The target is the DUF1540 domain-containing protein from Bacteria.

Target sequence: MIKTVIEMPRVSQCEMVGCVYNSKKRCHAKAITVGDFLSPECDTYLPGSAHVTQVKTDAGVGACKVIGCEFNTDYECSPDEVQLGHQDGMVRCLSYQER

Starting binder, an antibody Fv with a VH and a VL chain: VH: EVQLVQSGAEVKKPGASVKVSCKASGYIFTHGSMYWVRQAPGQGLEWIGEIKIGYLKTNFNEKFKSRATLTVDTSTSTAYLELSSLRSEDTAVYYCARIDILFYWGQGTLVTVSS VL: DIQMTQSPSSLSASVGDRVTITCKASQNIKKYVAWFQQKPGKAPKGLIYSASNLESGVPSRFSGSGSGTDFTLTISSLQPEDFATYYCQQFRSYPLTFGQGTKVEIK

Structure prediction before any mutation:
């Protein structure tokens, strides 16, 4: 059986430890979606006290909807990795740079 | 397909409140924002505010901030706009909209405020 | 608040005409503008996002251009179903604001 391999930027850190996917400031969702047009929030954020137990790999950035970001090309993120953190009570991509 | 289905038309007296519902389907409800817009008869579009659903964070047009409340019920994938202290100039069609890569609008809810 | 001013407020045109509607922002909004079509009694319908990107399912006769403060929606060959009111909207900063609308009518 052919396994599809999709290379995505790695989420190297996420400060939102209250997210279900977060373990020790790492994101263990398979992939995240970032933002809407202006706002680089993590769309995949899921608040909760229980956390995922499968922590084999870090999440990738599956899609980025922040069309104003310098690193956004056709809704895809170009760097090798990004960091997420707290801004304004939300989880935001800290690697965001306005174009 | 993404659908936004709103509650039915309402007739209210001045000073009352109205609560309009917007049920979403066809996407992950907690991803992104729900916007609310109104249109008075024969007039243009006016942005009321938004709720970033996964964060329960709101942003309002200052004109409505003191009278408008945006809430969600994630178990039913439904967003709500409540507007209090209604006046006759609040007579309008109220729309919910999801603005993402694609723009999806509810069918609108007519709210009539009359004495 | 960022004001969006559309021109003209209304226009009359015939089927087959090229129609141009402009929208001017009160300050630089880069490409953070969308265009909507609204027919009487209907919800608005998205046409263009990010100044020039055509929404899926929108006919190729619609196009958008501009950046900064001056934006244009063009209909290259007007069809009977295009008689409607058109709105621009900025999404650069809160509060989100619309232009006052441009009504396109049958000549």
């Amino acid at each position: 059986m052919i396994k599809t391999v999709i290379e995505m930027p790695r989420v190297s850190q996420c400060e939102m430890v209250g997210c279900v996917y977060n373990s020790k400031k790492r994101c263990h969702a398979k992939a995240i979606t970032v933002g809407d047009f202006l706002s680089p929030e993590c769309d995949t954020y899921l608040p909760g006290s229980a956390h995922v137990t499968q922590v084999k790999t870090d999440a990738g950035v599956g899609a980025c909807k922040v069309i104003g970001c310098e690193f956004n090309t056709d809704y895809e993120c170009s760097p090798d990795e990004v960091q997420l953190g707290h801004q304004d009570g939300m989880v935001r991509c800290l690697s965001y740079q306005e174009r | 397909e993404v659908q936004l289905v709103q509650s039915g038309a309402e007739v209210k007296k001045p000073g009352a409140s109205v609560k309009v519902s917007c049920k979403a389907s066809g996407y992950i409800f907690t991803h992104g924002s729900m916007y609310w817009v109104r249109q008075a008869p024969g007039q243009g579009l006016e942005w009321i505010g938004e709720i970033k659903i996964g964060y329960l964070k709101t942003n309002f047009n200052e004109k409505f901030k003191s009278r408008a409340t945006l809430t969600v019920d994630t178990s039913t994938s439904t967003a709500y706009l409540e507007l209090s202290s209604l006046r006759s100039e609040d007579t309008a069609v109220y729309y919910c909209a999801r603005i993402d890569i694609l723009f999806y609008w509810g069918q609108g809810t007519l709210v009539t405020v009359s004495s | 608040d960022i004001q969006m001013t559309q021109s003209p407020s209304s226009l009359s045109a015939s089927v087959g005409d090229r129609v141009t509607i402009t929208c001017k922002a009160s300050q630089n909004i880069k490409k953070y503008v969308a265009w909507f079509q609204q027919k009487p009694g209907k919800a608005p319908k998205g046409l263009i996002y990010s100044a020039s990107n055509l929404e899926s399912g929108v006919p190729s006769r619609f196009s958008g251009s501009g950046s900064g403060t001056d934006f244009t929606l063009t209909i290259s060959s007007l069809q009977p179903e295009d008689f409607a009111t058109y709105y621009c909207q900025q999404f650069r900063s809160y509060p989100l604001t619309f232009g006052q609308g441009t009504k396109v009518e049958i000549k």

Nothing here was measured in a lab: the structures are computed, and each effect was called from a structure prediction model's own score for the interface.

The first candidate carried three edits: VH S33->R in CDR-H1, VH I101->L in CDR-H3 and VL S50->Y in CDR-L2, with positions counted straight along each chain. As a variant of the working design, it was predicted to be a stronger binder of the target. VH S33 had made only slight contact with target D36; the arginine formed a salt bridge with D36, hydrogen-bonded to S39 and lay against L38. VL Y50 now covered target I67 and G68, where the serine had made little contact. VH L101 kept the isoleucine's contacts with K65 and Y75. My inference is that the new charge pairing and the larger aromatic surface both helped, though the edits were not separated. All three were carried forward.

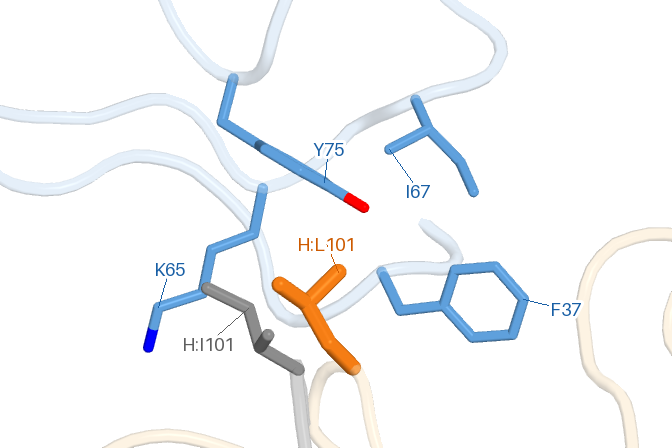
VH I101->L, with the old side chain in gray, the new one in orange and target residues F37, K65, I67 and Y75 in blue. Throughout, dashed lines are the polar contacts of just the one model drawn; the text goes by what most predictions agree on, which may be fewer bonds.

Next came VH I99->V and VH L101->I, both in CDR-H3, with VL Y50->S in CDR-L2. I'd call this combination a predicted loser for binding the target. VH V99 still touched target F37 but gave up L38. VH I101 kept K65 and Y75 and even added F37. VL S50 lost most of the tyrosine's contact with I67 and G68. The smaller side chains at VH 99 and VL 50 probably covered less of the target, but the candidate can't say which mattered more. The working design stood.

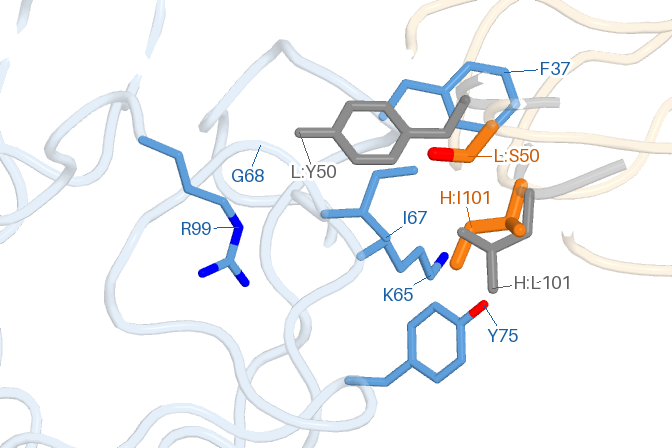
VH L101->I and VL Y50->S, with target residues F37, K65, I67, G68, Y75 and R99.

The following candidate combined VH K57->Y in CDR-H2, VH I99->R in CDR-H3 and, again, VL Y50->S. In this model, the trio appeared to leave the binder worse at binding the target. VH K57 had hydrogen-bonded to the backbone of target D88 and rested on M90; the tyrosine kept only M90. VH R99 still reached F37 but not L38, and VL S50 again gave up most of its contact. A likely factor is that a charged arginine suits the nonpolar F37 and L38 poorly. These edits were dropped.

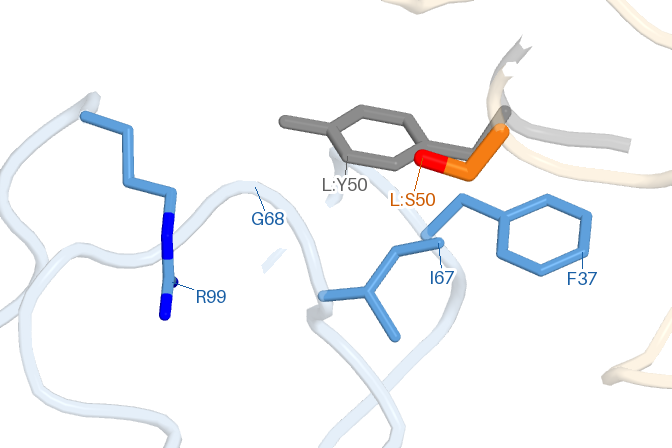
VL Y50->S, with target residues F37, I67, G68 and R99.

Then VH Y55->S in CDR-H2 was tried with VH I99->M and VL Y50->A. Once these were introduced, the binder became a much weaker one by prediction. In the working design, VH Y55 touched target E41, Y45, M90 and V91 and hydrogen-bonded to the backbone of C42 and V91. The model couldn't place this candidate on the target with confidence, so there are no new contacts to read. Serine is far smaller than tyrosine, which may have cost much of that contact, but three positions had changed together. The working design was kept.

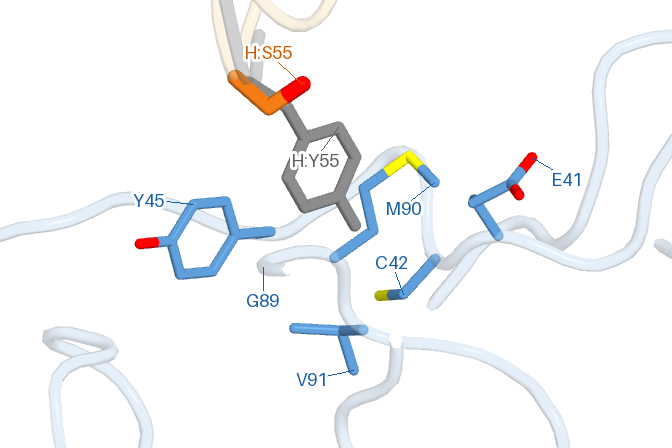
VH Y55->S laid onto the earlier design's pose, with target residues E41, C42, Y45, G89, M90 and V91.

One edit stood alone next: VH Y55->F. As a variant of the working design, it was predicted to be a weaker binder of the target. The phenylalanine still lay against target Y45, M90 and V91, but contact with E41 and both hydrogen bonds, to the backbone of C42 and V91, were gone. Phenylalanine is tyrosine without the hydroxyl, so I infer that this polar group was worth keeping. Tyrosine stayed.

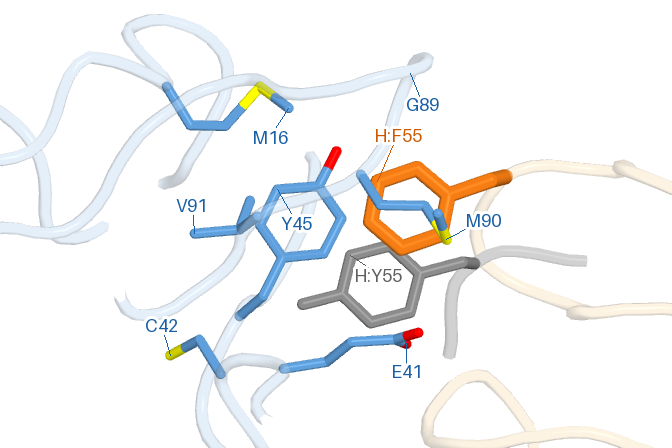
VH Y55->F, with target residues M16, E41, C42, Y45, G89, M90 and V91.

The next candidate brought VH K52->R in CDR-H2, VH I99->V in CDR-H3 and VL Y49->N, a framework position. I'd call the set a predicted winner for binding the target. VH K52 had paired with target E41 and hydrogen-bonded to S39; R52 formed salt bridges with both E41 and D43. VH V99 kept F37 and lost L38. VL N49 gave up a hydrogen bond to Y75 and most of its other contact. The extra acidic partner for R52 is the likeliest gain, though nothing isolates it. All three edits entered the working design.

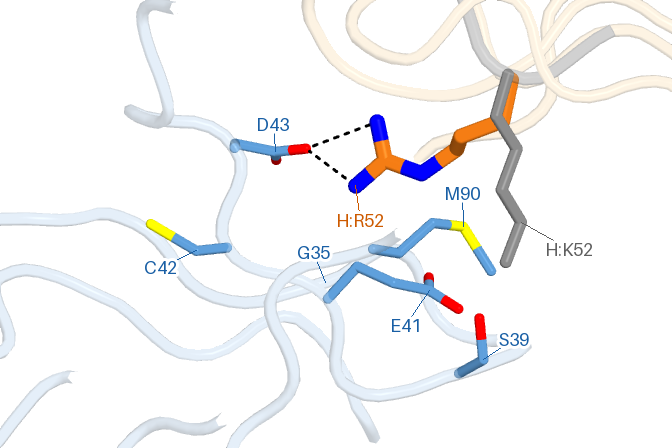
VH K52->R, with target residues G35, S39, E41, C42, D43 and M90.

After that came VH R33->K in CDR-H1, VH Y55->M in CDR-H2 and VL Y32->N in CDR-L1. In this model, they appeared to leave the binder much worse at binding the target. VH R33 had been pairing with target D36 and E41, and VL Y32 had been hydrogen-bonding to E98. The predicted complex was too uncertain to show what replaced those contacts. Methionine has no hydroxyl to stand in for tyrosine's, which may be part of the loss. None of the three was kept.

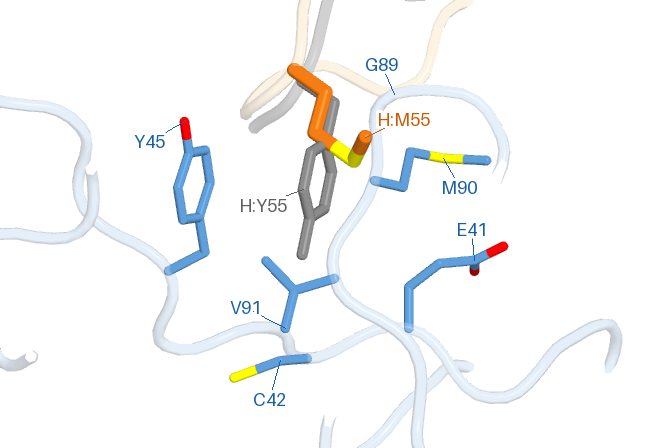
VH Y55->M laid onto the earlier design's pose, with target residues E41, C42, Y45, G89, M90 and V91.

Another candidate changed VH Y55->N, VL Y50->V and VL F91->T, the last in CDR-L3. Once these were introduced, the binder became a much weaker one, again by prediction. VL F91 had rested on target F37 and L38, and VL Y50 on I67 and G68. The model offered no dependable placement here either. Three aromatic side chains disappeared at once, and I suspect the lost surface hurt, without being able to rank them. The working design was unchanged.

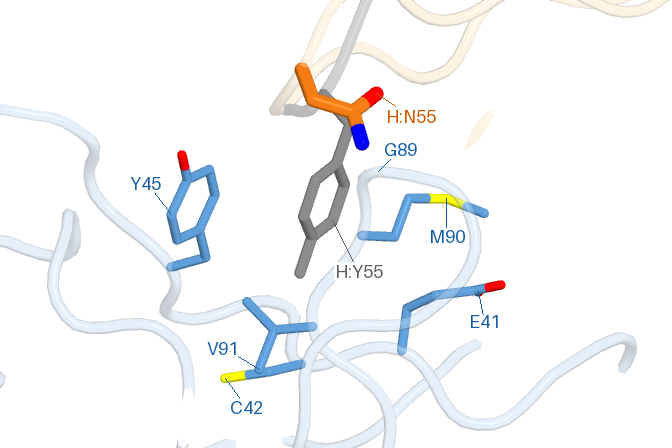
VH Y55->N laid onto the earlier design's pose, with target residues E41, C42, Y45, G89, M90 and V91.

VH V99->L, in CDR-H3, was then tested by itself. As a variant of the working design, it was predicted to be an equally effective binder of the target. Valine touched target F37; leucine touched F37 and L38. Both are nonpolar, which probably explains why they were interchangeable, and the extra contact brought no visible benefit. Valine stayed in the working design.

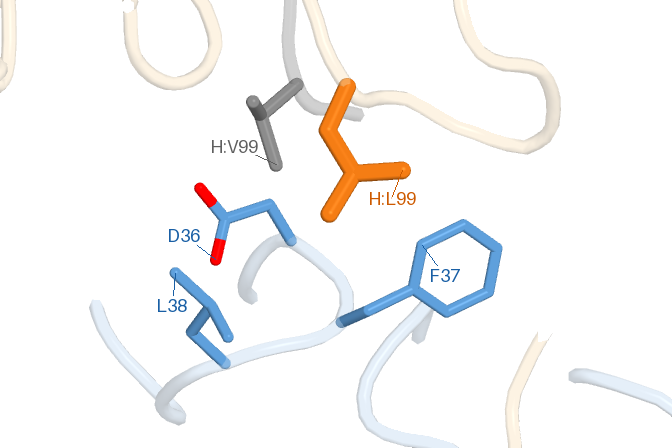
VH V99->L, with target residues D36, F37 and L38.

Next were VH V99->H, VL K30->N in CDR-L1 and VL R92->Y in CDR-L3. I'd call this group a heavy loser for binding the target, as predicted. VL K30 and VL R92 had both formed salt bridges with target E98, and neither replacement carries a positive charge that could do so. Losing that pairing is a reasonable suspect, but the histidine came along too, and the model had no trustworthy pose to inspect. The edits were set aside.

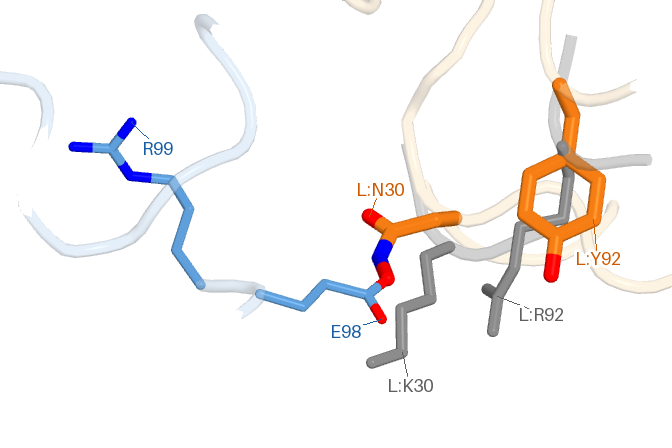
VL K30->N and VL R92->Y, with target residues E98 and R99.

VH G54->L, in CDR-H2, was another single edit. In this model, it appeared to leave the binder better at binding the target. Glycine had made only slight contact with target Y45, while leucine lay against both D43 and Y45. A hydrogen bond from VH H31 to the backbone of D43 was lost, yet the balance was favorable. The likely reason is simple: leucine supplied nonpolar surface where glycine has no side chain. It was carried forward.

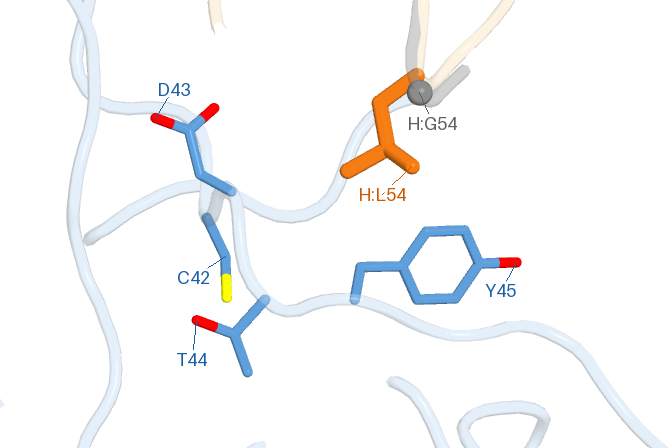
VH G54->L, with target residues C42, D43, T44 and Y45.

The next candidate paired VH Y55->F with VH L102->V in CDR-H3 and VL Y50->F in CDR-L2. Once they were introduced, the binder became a much weaker one in the prediction. VH F55 again lost E41 and the hydrogen bonds to C42 and V91. VH V102 lost a marginal contact with F37. VL F50 actually touched more of the target: L38 and G68 as well as I67. The missing hydroxyl at VH 55 fits the direction, but the contacts don't explain so large a drop. The working design held.

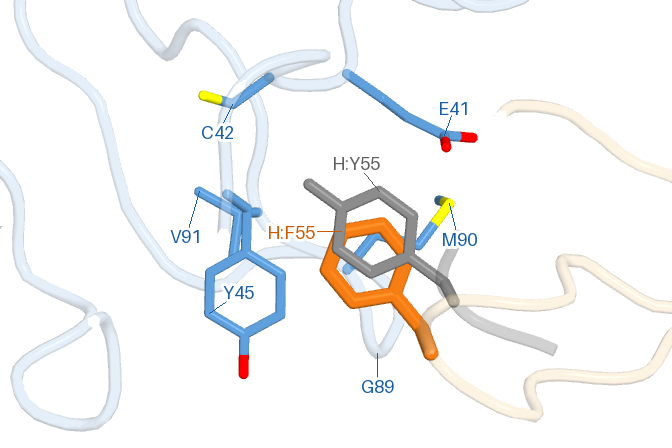
VH Y55->F, with target residues E41, C42, Y45, G89, M90 and V91.

Then came VH Y35->D in CDR-H1, VH Y55->R in CDR-H2 and VL R92->K in CDR-L3. As a variant of the working design, this candidate was predicted to be a much weaker binder of the target. VH Y35 had made slight contact with target L38, and VL R92 had paired with E98. Lysine keeps the positive charge, so that swap alone seems a less obvious culprit than the two tyrosine losses. With no reliable pose, that remains a guess. Nothing was kept.

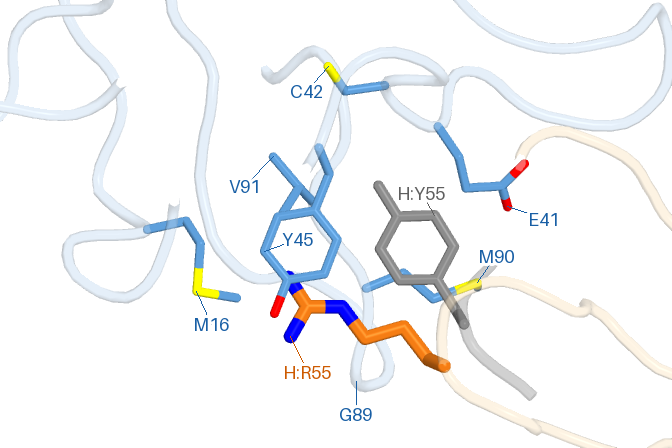
VH Y55->R laid onto the earlier design's pose, with target residues M16, E41, C42, Y45, G89, M90 and V91.

VH Y35->H, VH R52->Y and VL F91->Y were combined next. I'd call them a predicted loser for binding the target. VH Y52 touched target E41 and M90 and hydrogen-bonded to D43, but the salt bridges with E41 and D43 were gone. VH H35 lost its slight contact with L38, while VL Y91 kept F37 and L38. The lost positive charge beside two acids is my leading explanation. Arginine stayed at VH 52.

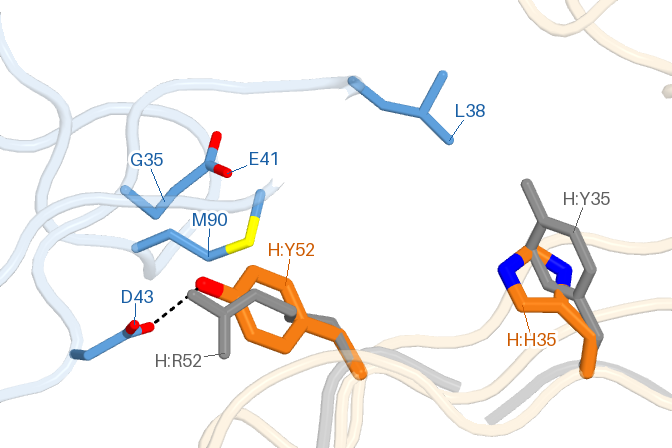
VH R52->Y and VH Y35->H, with target residues G35, L38, E41, D43 and M90.

The following candidate held VH R33->P, VH L54->R and VH Y55->W. In this model, they appeared to leave the binder much worse at binding the target. VH P33 touched F37 but lost the arginine's salt bridges with D36 and E41. VH R54 gained a salt bridge with D43. VH W55 kept the contacts with E41, Y45, M90 and V91 and hydrogen-bonded to E41, but not to the backbone of C42 or V91. Proline has no charge to offer those acids, which may have outweighed the gain at VH 54. The edits were discarded.

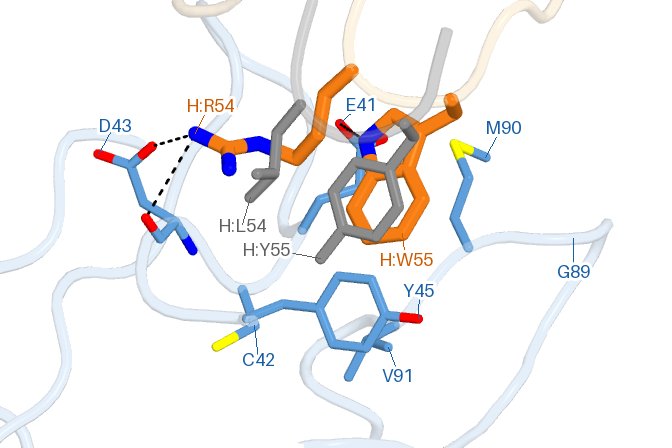
VH Y55->W and VH L54->R, with target residues E41, C42, D43, Y45, G89, M90 and V91.

The last candidate joined VH R52->Y and VH L54->T with VL R92->H. Once these were introduced, the binder became a weaker one by prediction. VH Y52 again traded two salt bridges for a hydrogen bond to D43 and contact with E41 and M90. VH T54 still touched D43 and Y45, but VL H92 lost its hold on E98. Weaker charge pairing at VH 52 and VL 92 is the plausible common thread. The working design remained as it was.

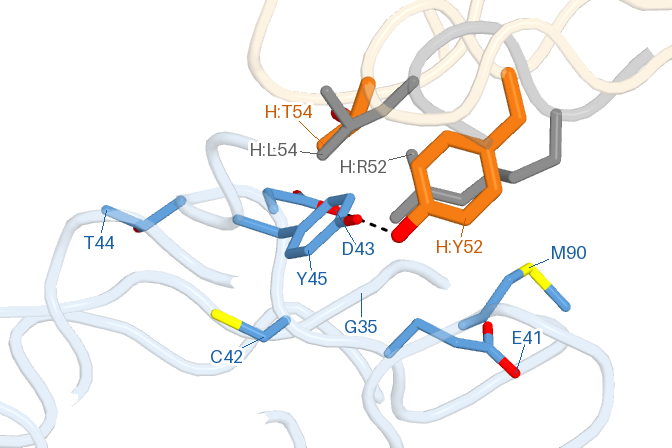
VH R52->Y and VH L54->T, with target residues G35, E41, C42, D43, T44, Y45 and M90.

So the overall best was the working design that had gained VH G54->L, on top of VH S33->R, K52->R, I99->V and I101->L and VL Y49->N and S50->Y. It was predicted to be far better than the start, with moderate confidence in its interface.

Final binder: VH: EVQLVQSGAEVKKPGASVKVSCKASGYIFTHGRMYWVRQAPGQGLEWIGEIRILYLKTNFNEKFKSRATLTVDTSTSTAYLELSSLRSEDTAVYYCARVDLLFYWGQGTLVTVSS VL: DIQMTQSPSSLSASVGDRVTITCKASQNIKKYVAWFQQKPGKAPKGLINYASNLESGVPSRFSGSGSGTDFTLTISSLQPEDFATYYCQQFRSYPLTFGQGTKVEIK

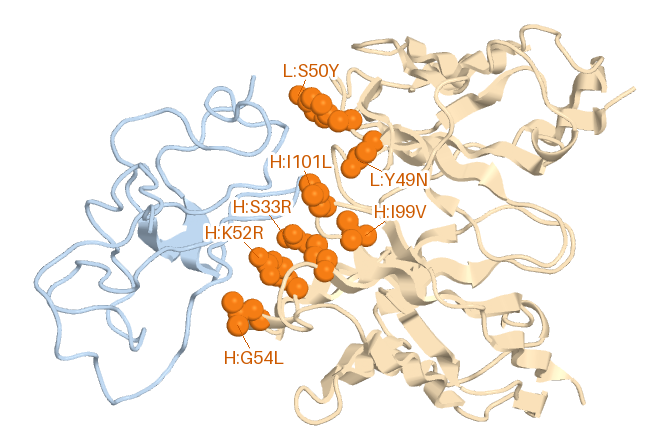
The whole final complex, with the target in pale blue, the binder in pale orange and the side chains that differ from the start as orange spheres.

What do the predictions favor against this target? First, a tyrosine at VH 55, touching target E41, Y45, M90 and V91 and hydrogen-bonding to the backbone of C42 and V91. Every replacement there sat in a weaker candidate, and phenylalanine was weaker on its own. Second, positive charge facing the target's acids: arginine at VH 33 for D36 and E41, arginine at VH 52 for E41 and D43, and lysine at VL 30 and arginine at VL 92 for E98. Those rest on combined edits, so hold them more loosely. Third, nonpolar side chains in the right places: leucine at VH 54, which beat glycine alone, and valine or leucine at VH 99 against F37. Aromatics at VL 50 and VL 91 look useful, but they were never tested alone. What to avoid, then, is trimming VH Y55 or removing the positive charges beside those acids. A polar or charged side chain at VH 99 also looks unwise, though that was only seen alongside other edits.